# Shaping a minibinder for ribosomal protein S7

How do you grip a surface where greasy side chains sit right beside charged and polar ones? That is the problem posed by this site on ribosomal protein S7 from Prototheca zopfii. Covering its leucines and isoleucines frees them from water, but its lysines and asparagines pay for losing that water unless they find new partners.

Here is the target: MEHVNQNKINLLEIQQIKNKMNPAVLTLNKFINLIMIDGKKTKAIKLFNDALTLLQKRVQLEMQNEKNKNISKSKDVLHIVFQAISNVTPCLEVRKVRRAGTTYLVPAMVSDTRGRGQGIRWIIEAARERRKNKSLSFAQCLAEELYLAANKQGKAREKRKELHNVALANRAFARYRWW

And here is our starting binder, three helices in 65 residues: SYEEYYKEAKELAEAAYEKLKERGGKMTEDERELIQMFEDFRAKPRQSVIRIQLFALALAELLEQ

Backbone model:
Amino acid sequence: MEHVNQNKINLLEIQQIKNKMNPAVLTLNKFINLIMIDGKKTKAIKLFNDALTLLQKRVQLEMQNEKNKNISKSKDVLHIVFQAISNVTPCLEVRKVRRAGTTYLVPAMVSDTRGRGQGIRWIIEAARERRKNKSLSFAQCLAEELYLAANKQGKAREKRKELHNVALANRAFARYRWW
Amino acid sequence: SYEEYYKEAKELAEAAYEKLKERGGKMTEDERELIQMFEDFRAKPRQSVIRIQLFALALAELLEQ
Repeated sequence: MEHVNQNKINLLEIQQIKNKMNPAVLTLNKFINLIMIDGKKTKAIKLFNDALTLLQKRVQLEMQNEKNKNISKSKDVLHIVFQAISNVTPCLEVRKVRRAGTTYLVPAMVSDTRGRGQGIRWIIEAARERRKNKSLSFAQCLAEELYLAANKQGKAREKRKELHNVALANRAFARYRWW
Repeated sequence: SYEEYYKEAKELAEAAYEKLKERGGKMTEDERELIQMFEDFRAKPRQSVIRIQLFALALAELLEQ
């Protein structure tokens, strides 16, 4: 009995900690959790940190060349990560809705939380695909995909464009949105 | 203020760390590595609030297991 009550109190304390977090921290934590395999969060944290180190080096090299003006001039690499996420976050979603025996692709505005989650997933997926045909580490692939996304380029940005095109093509069915 | 945020974030991470150490039992290699990463991090004189809060979340998630 007392151990069950103590576990409840600990869970409430953890939730209260999470409620006080900076929204930026929650986004980065989601990023790390989406990298994580088999509950190995320490490995995911190391991979993410290694990717940030590589991204910082990549950006510093480009600033020396002064050829790329799309990336933030901020010295903090985390601002570049958030720029990448923002650039690949969709504005729309499309869901299948069945109505009178017919299935429609119904577009709608996406919530900020769902959109950011989708954008992050596209970046991670792009990094995993980049790794398949190369002897590169995941951290190297993630850093490059973050760099490309920060410049409004890369596979994650293409996925965003593809989704928006599908949503636009089906705009007549927006009236079937039920959620 | 920033100083209040920094102090609060550090206290949360330290509390989670101490509860994890008191829990006992065998830790996986990954869990020991996270604890070691936090111990190395806490020894430094000043860290960003964002990084402290990430450690607090990671340690708290271990406590939920």

Every structure and outcome we discuss is a model's prediction, and none is a measurement. Each mutant is compared with the template, the best design so far. Replacements are always in the binder, and I will say when a residue is the target's. At the outset, the model cannot place the binder with confidence.

## The binder's three helices

We begin with K7R+L54N, in helices 1 and 3, which is less likely to bind, by the model. Neither version docks convincingly, so contacts cannot tell us why, or which replacement is responsible.

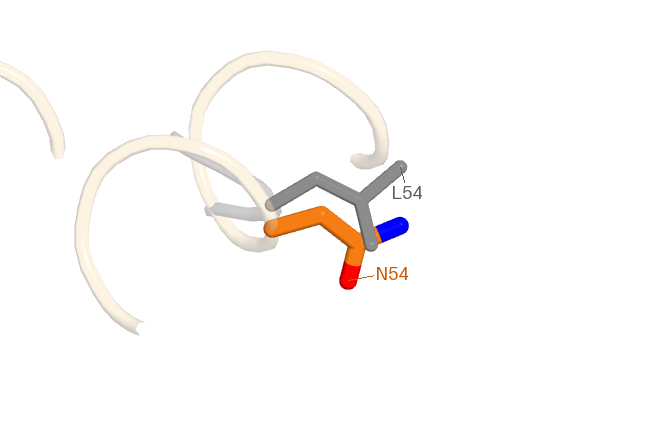
L54N, with the old binder laid onto the new pose and no target residue in range; close-ups show old side chains in gray, new ones in orange and target residues in blue. These views use one predicted model apiece and draw its polar contacts as dashes; the description keeps to bonds found in a majority of the models.

E18R, in helix 1, leaves the predicted chance of binding about where it was. The charge is reversed, but the pose stays uncertain, and we keep the template.

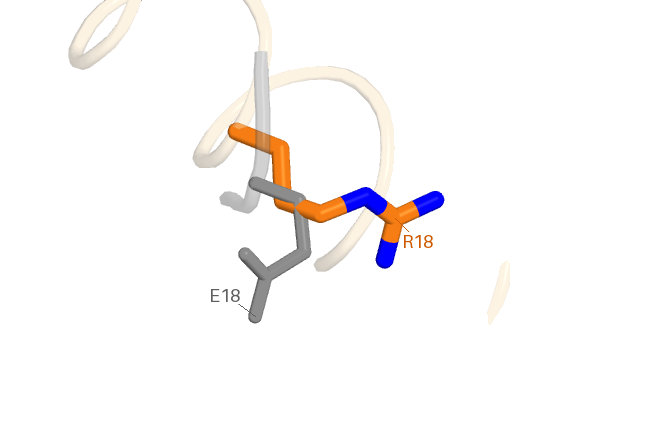
E18R, with no target residue near enough to draw.

Now take E18R+A58N. The model finds this mutant more likely to bind, and it becomes the template. A pose emerges in which N58, in helix 3, rests against target I45, while R18 just grazes target N7. Since E18R did little alone, A58N probably makes the difference, though it may need R18 alongside it.

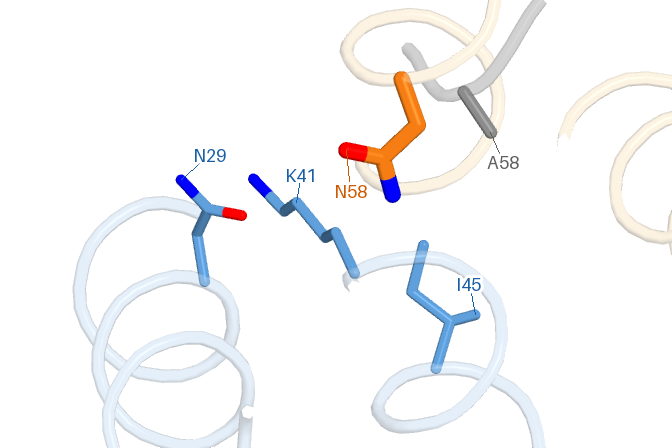
A58N with target N29, K41 and I45.

With F41Q, in helix 2, the predicted odds hardly move. Neither the ring nor the amide keeps a contact with the target, and F41 stays.

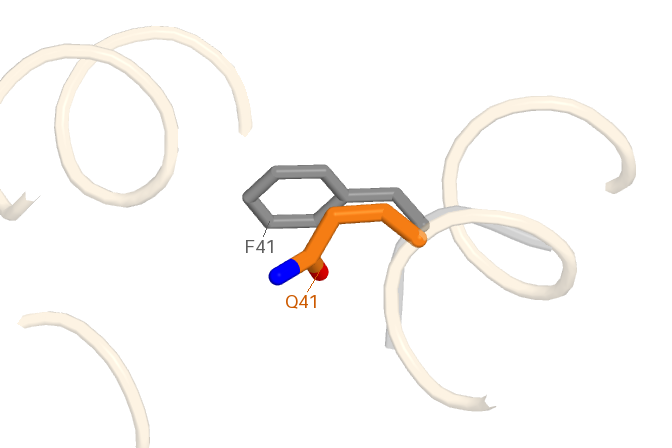
F41Q, with the old binder laid onto the new pose and no target residue in range.

K19A makes binding more likely in the model, so we carry it forward. Neither side chain touches the target steadily, which leaves the gain unexplained by contacts. Alanine may stabilize helix 1, or losing a positive charge may help near a lysine-rich target.

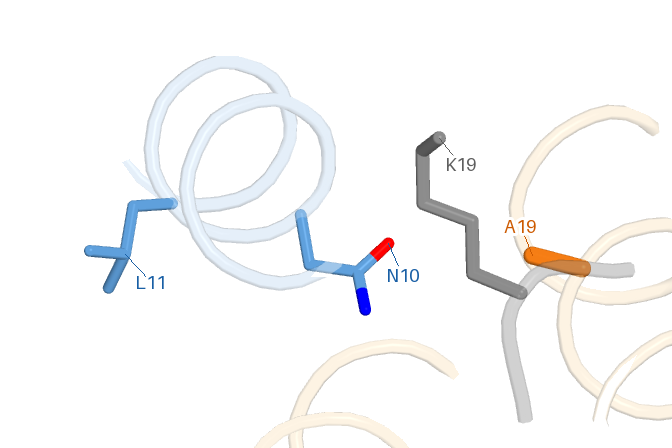
K19A with target N10 and L11.

Next comes A16L, which is more likely to bind, by the model, and joins the template. The alanine in helix 1 had no lasting contact, whereas leucine reaches target I17. Binder E33, M37 and A60 let go of target K46, N49 and I14, respectively, but the new nonpolar pairing seems to be worth that price.

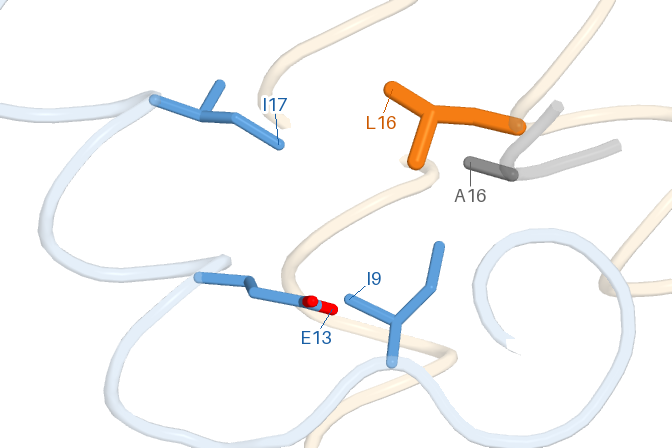
A16L with target I9, E13 and I17.

## Helix 3 and the patch around target L28

L54I is far less likely to bind, the model says, and we set it aside. Leucine here nestles among target V25, L28, N29 and I32, while isoleucine retains only L28. Binder R51 also loses target N49 and L78, although Y5 gains a hydrogen bond to target N22. The two side chains are isomers, so shape is the likely issue: isoleucine branches closer to the backbone.

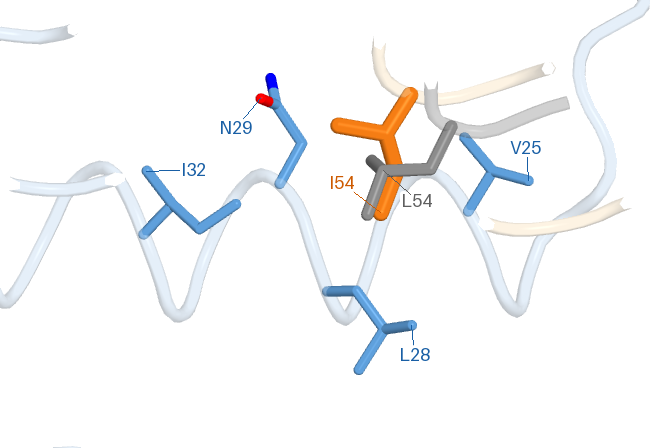
L54I with target V25, L28, N29 and I32.

For A15K+D30E+I50L+R51L, the predicted likelihood of binding rises, and all four replacements enter the template. In helix 1, K15 gains a contact with target I9, as does A19. In helix 2, D30 merely leaned on target T42. E30, one carbon longer, lies against target K40 and T42 and hydrogen-bonds to T42 and to the backbone of K41 and T42. A carboxylate is a natural partner for such donors at the start of a helix.

In helix 3, positions 50 and 51 both stay on target L78, with L51 giving up the arginine's hydrogen bond to target N49. Binder Y5 picks up target N22, and N58 leaves target I45. With so much changing together, we cannot credit any one replacement.

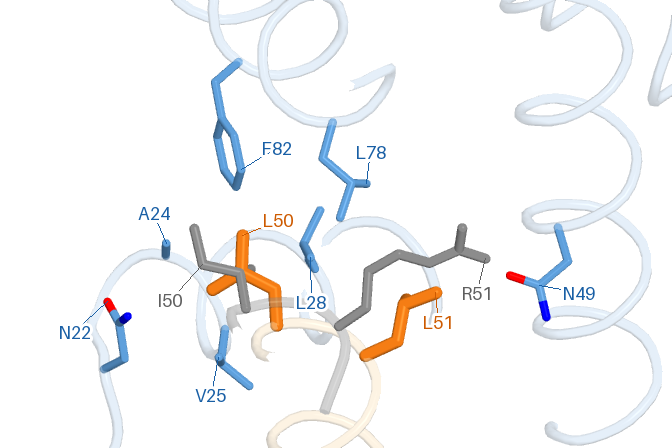
I50L and R51L with target residues including L28, N49, L78 and F82.

What about L54W? By the model, it is much less likely to bind, and leucine stays. Tryptophan keeps target N29 and I32, adds L28 and I45, and even hydrogen-bonds to N29, but it loses V25. A wider reach evidently need not mean a better fit. Like the isoleucine result, this suggests a spot suited to leucine's size and shape.

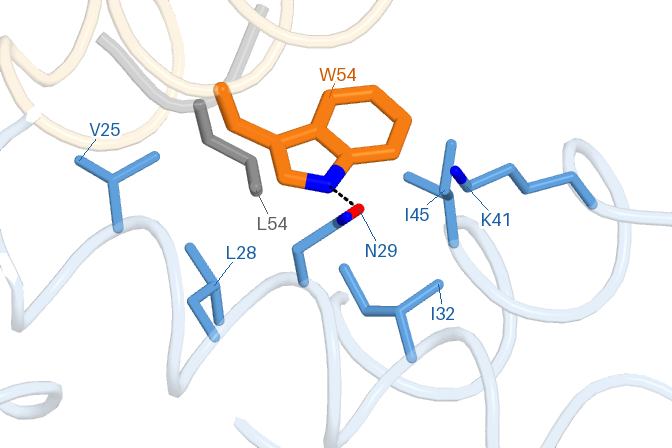
L54W with target V25, L28, N29, I32, K41 and I45.

## Around target T42, and back along the binder

M37F lowers the modelled chance of binding, so we drop it. Methionine in helix 2 lies across target T42 and I45, while phenylalanine trades T42 for K46. A flexible chain probably follows this surface better than a rigid ring.

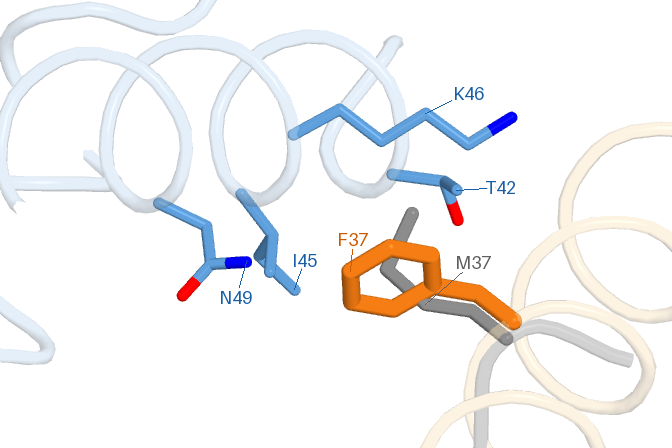
M37F with target T42, I45, K46 and N49.

K10R, in helix 1, is less likely to bind in the model's view, and is not kept. Neither residue has a stable target contact. Binder E30 slips off target K40, but the contacts do not show how so distant a change would cause that.

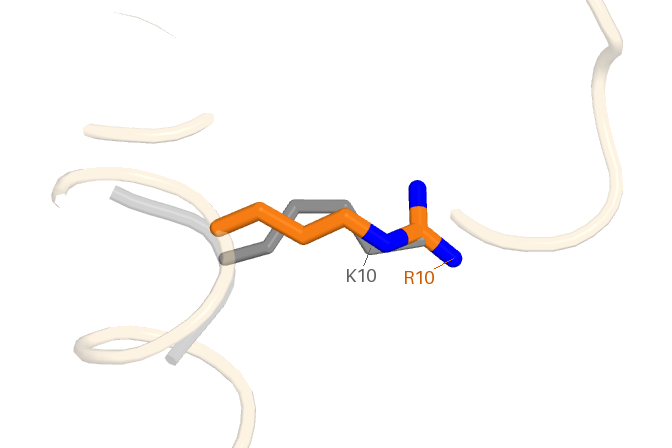
K10R, with no target residue close enough to appear.

With L34Y, in helix 2, binding is predicted to be less likely, and the template stands. Leucine touches target T42, whereas tyrosine moves over to I45. Meanwhile, binder E33 loses target T42, L54 loses target I32, and L57 loses target M21. The larger ring seems to disturb how both helices sit.

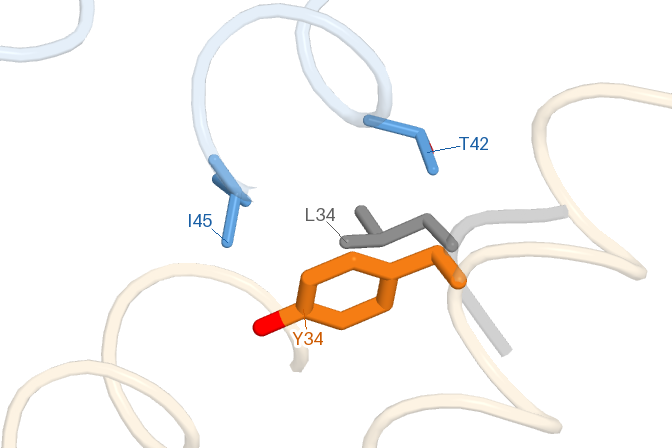
L34Y with target T42 and I45.

The model rates M37F+F41Q far less likely to bind, and we discard it. Here F37 touches target T42, I45 and K46, and position 41 still has no steady partner. F41Q was neutral on an earlier template, yet this pair does worse than M37F alone. The contacts do not explain that, though the cost could lie in the binder's own packing.

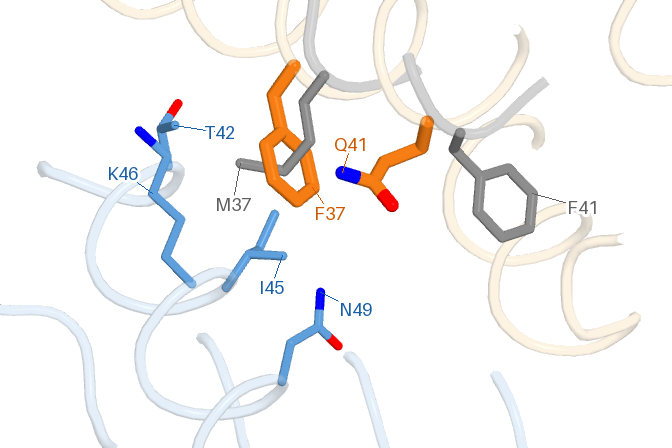
M37F and F41Q with target T42, I45, K46 and N49.

K15F+E30R+A60I+L63E brings a steep fall in the predicted likelihood of binding, so none of it is kept. The model can no longer settle on a pose. In the template, K15 rests on target I9, A60 and L63 only brush target I14, and E30 makes its cluster of hydrogen bonds. Arginine cannot accept those bonds and brings positive charge toward target K40 and K41. That makes E30R a suspect, but it is not tested alone.

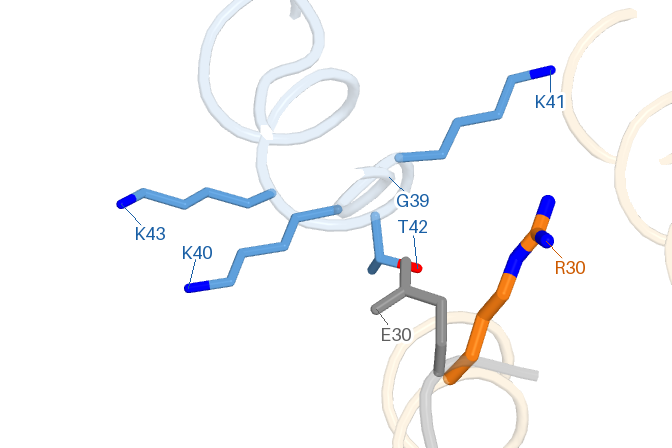
E30R with target G39, K40, K41, T42 and K43.

## Helices 1 and 3 near target N22 and L78

Y6V is about as likely to bind as the template, by the model. Neither side chain at this helix 1 position holds on to the target, and we leave the tyrosine in place.

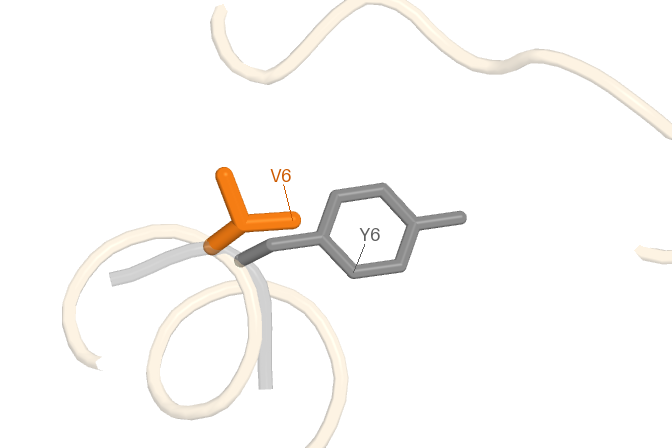
Y6V, with no target residue within drawing distance.

Y5K+L57M comes out far less likely to bind in the prediction, and is rejected. Lysine loses the tyrosine's hydrogen bond to target N22 and finds no substitute. In helix 3, methionine keeps leucine's contacts with target K18, M21 and N29 and adds L26, while binder E61 gains a hydrogen bond to target N29. Losing the tyrosine may outweigh these additions, or methionine may simply fit less well.

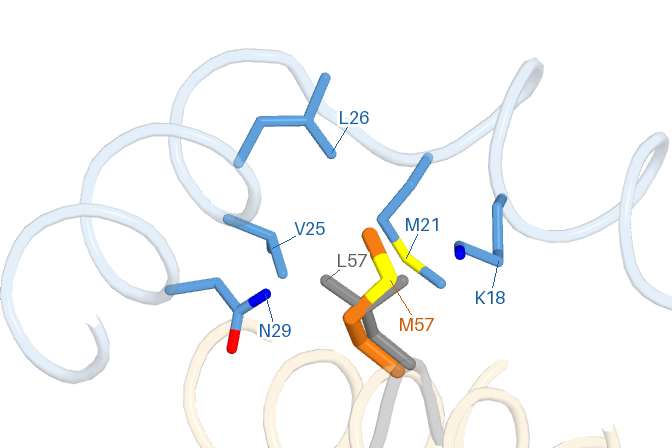
L57M with target K18, M21, V25, L26 and N29.

For L50F, the computed chance of binding goes down, and L50 remains. The ring keeps leucine's contact with target L78 and adds L28, but binder L57 comes away from target M21. Extra bulk at this end of helix 3 may unseat it farther along.

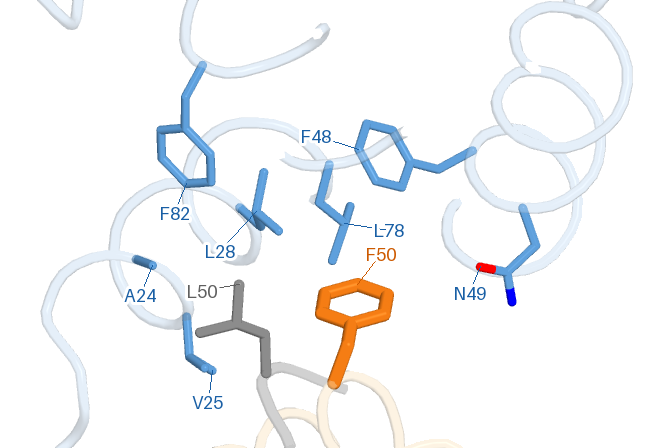
L50F with target residues including V25, L28, L78 and F82.

## What the site wants

Our best design carries A15K+A16L+E18R+K19A+D30E+I50L+R51L+A58N. By the model, it is far more likely to bind than the start, and its interface is predicted with confidence.

Its sequence is: SYEEYYKEAKELAEKLYRALKERGGKMTEEERELIQMFEDFRAKPRQSVLLIQLFALNLAELLEQ

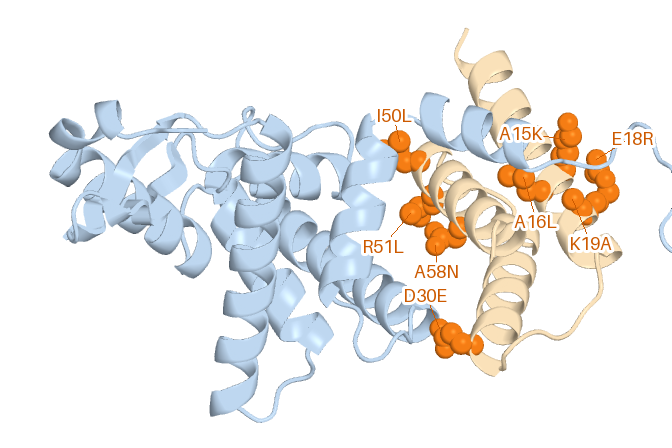
The final complex, with the target in pale blue, the binder in pale orange and side chains that differ from the start as orange spheres.

The predictions favor a row of leucines on helix 3: L50 and L51 on target L78, L54 on target V25, N29 and I32, and L57 on target K18, M21 and N29. Polar residues finish that helix, with N58 hydrogen-bonding to target K41, and E61 and E64 forming salt bridges to target K41 and K18, respectively.

On helix 2, they favor glutamates at 30 and 33 to hydrogen-bond around target T42, backed by the nonaromatic L34 and M37. On helix 1, Y5 supplies a hydrogen bond to target N22, L12 covers target I17, and K15, L16 and A19 end up gathered on target I9.

They disfavor aromatic rings at 34, 37, 50 and 54, and isoleucine at 54. Be wary of positive charge at 5 or 30 too, although that evidence comes only from combined replacements. For this target, the model prefers medium-sized nonpolar side chains that fit closely, with acidic partners beside the target's lysines.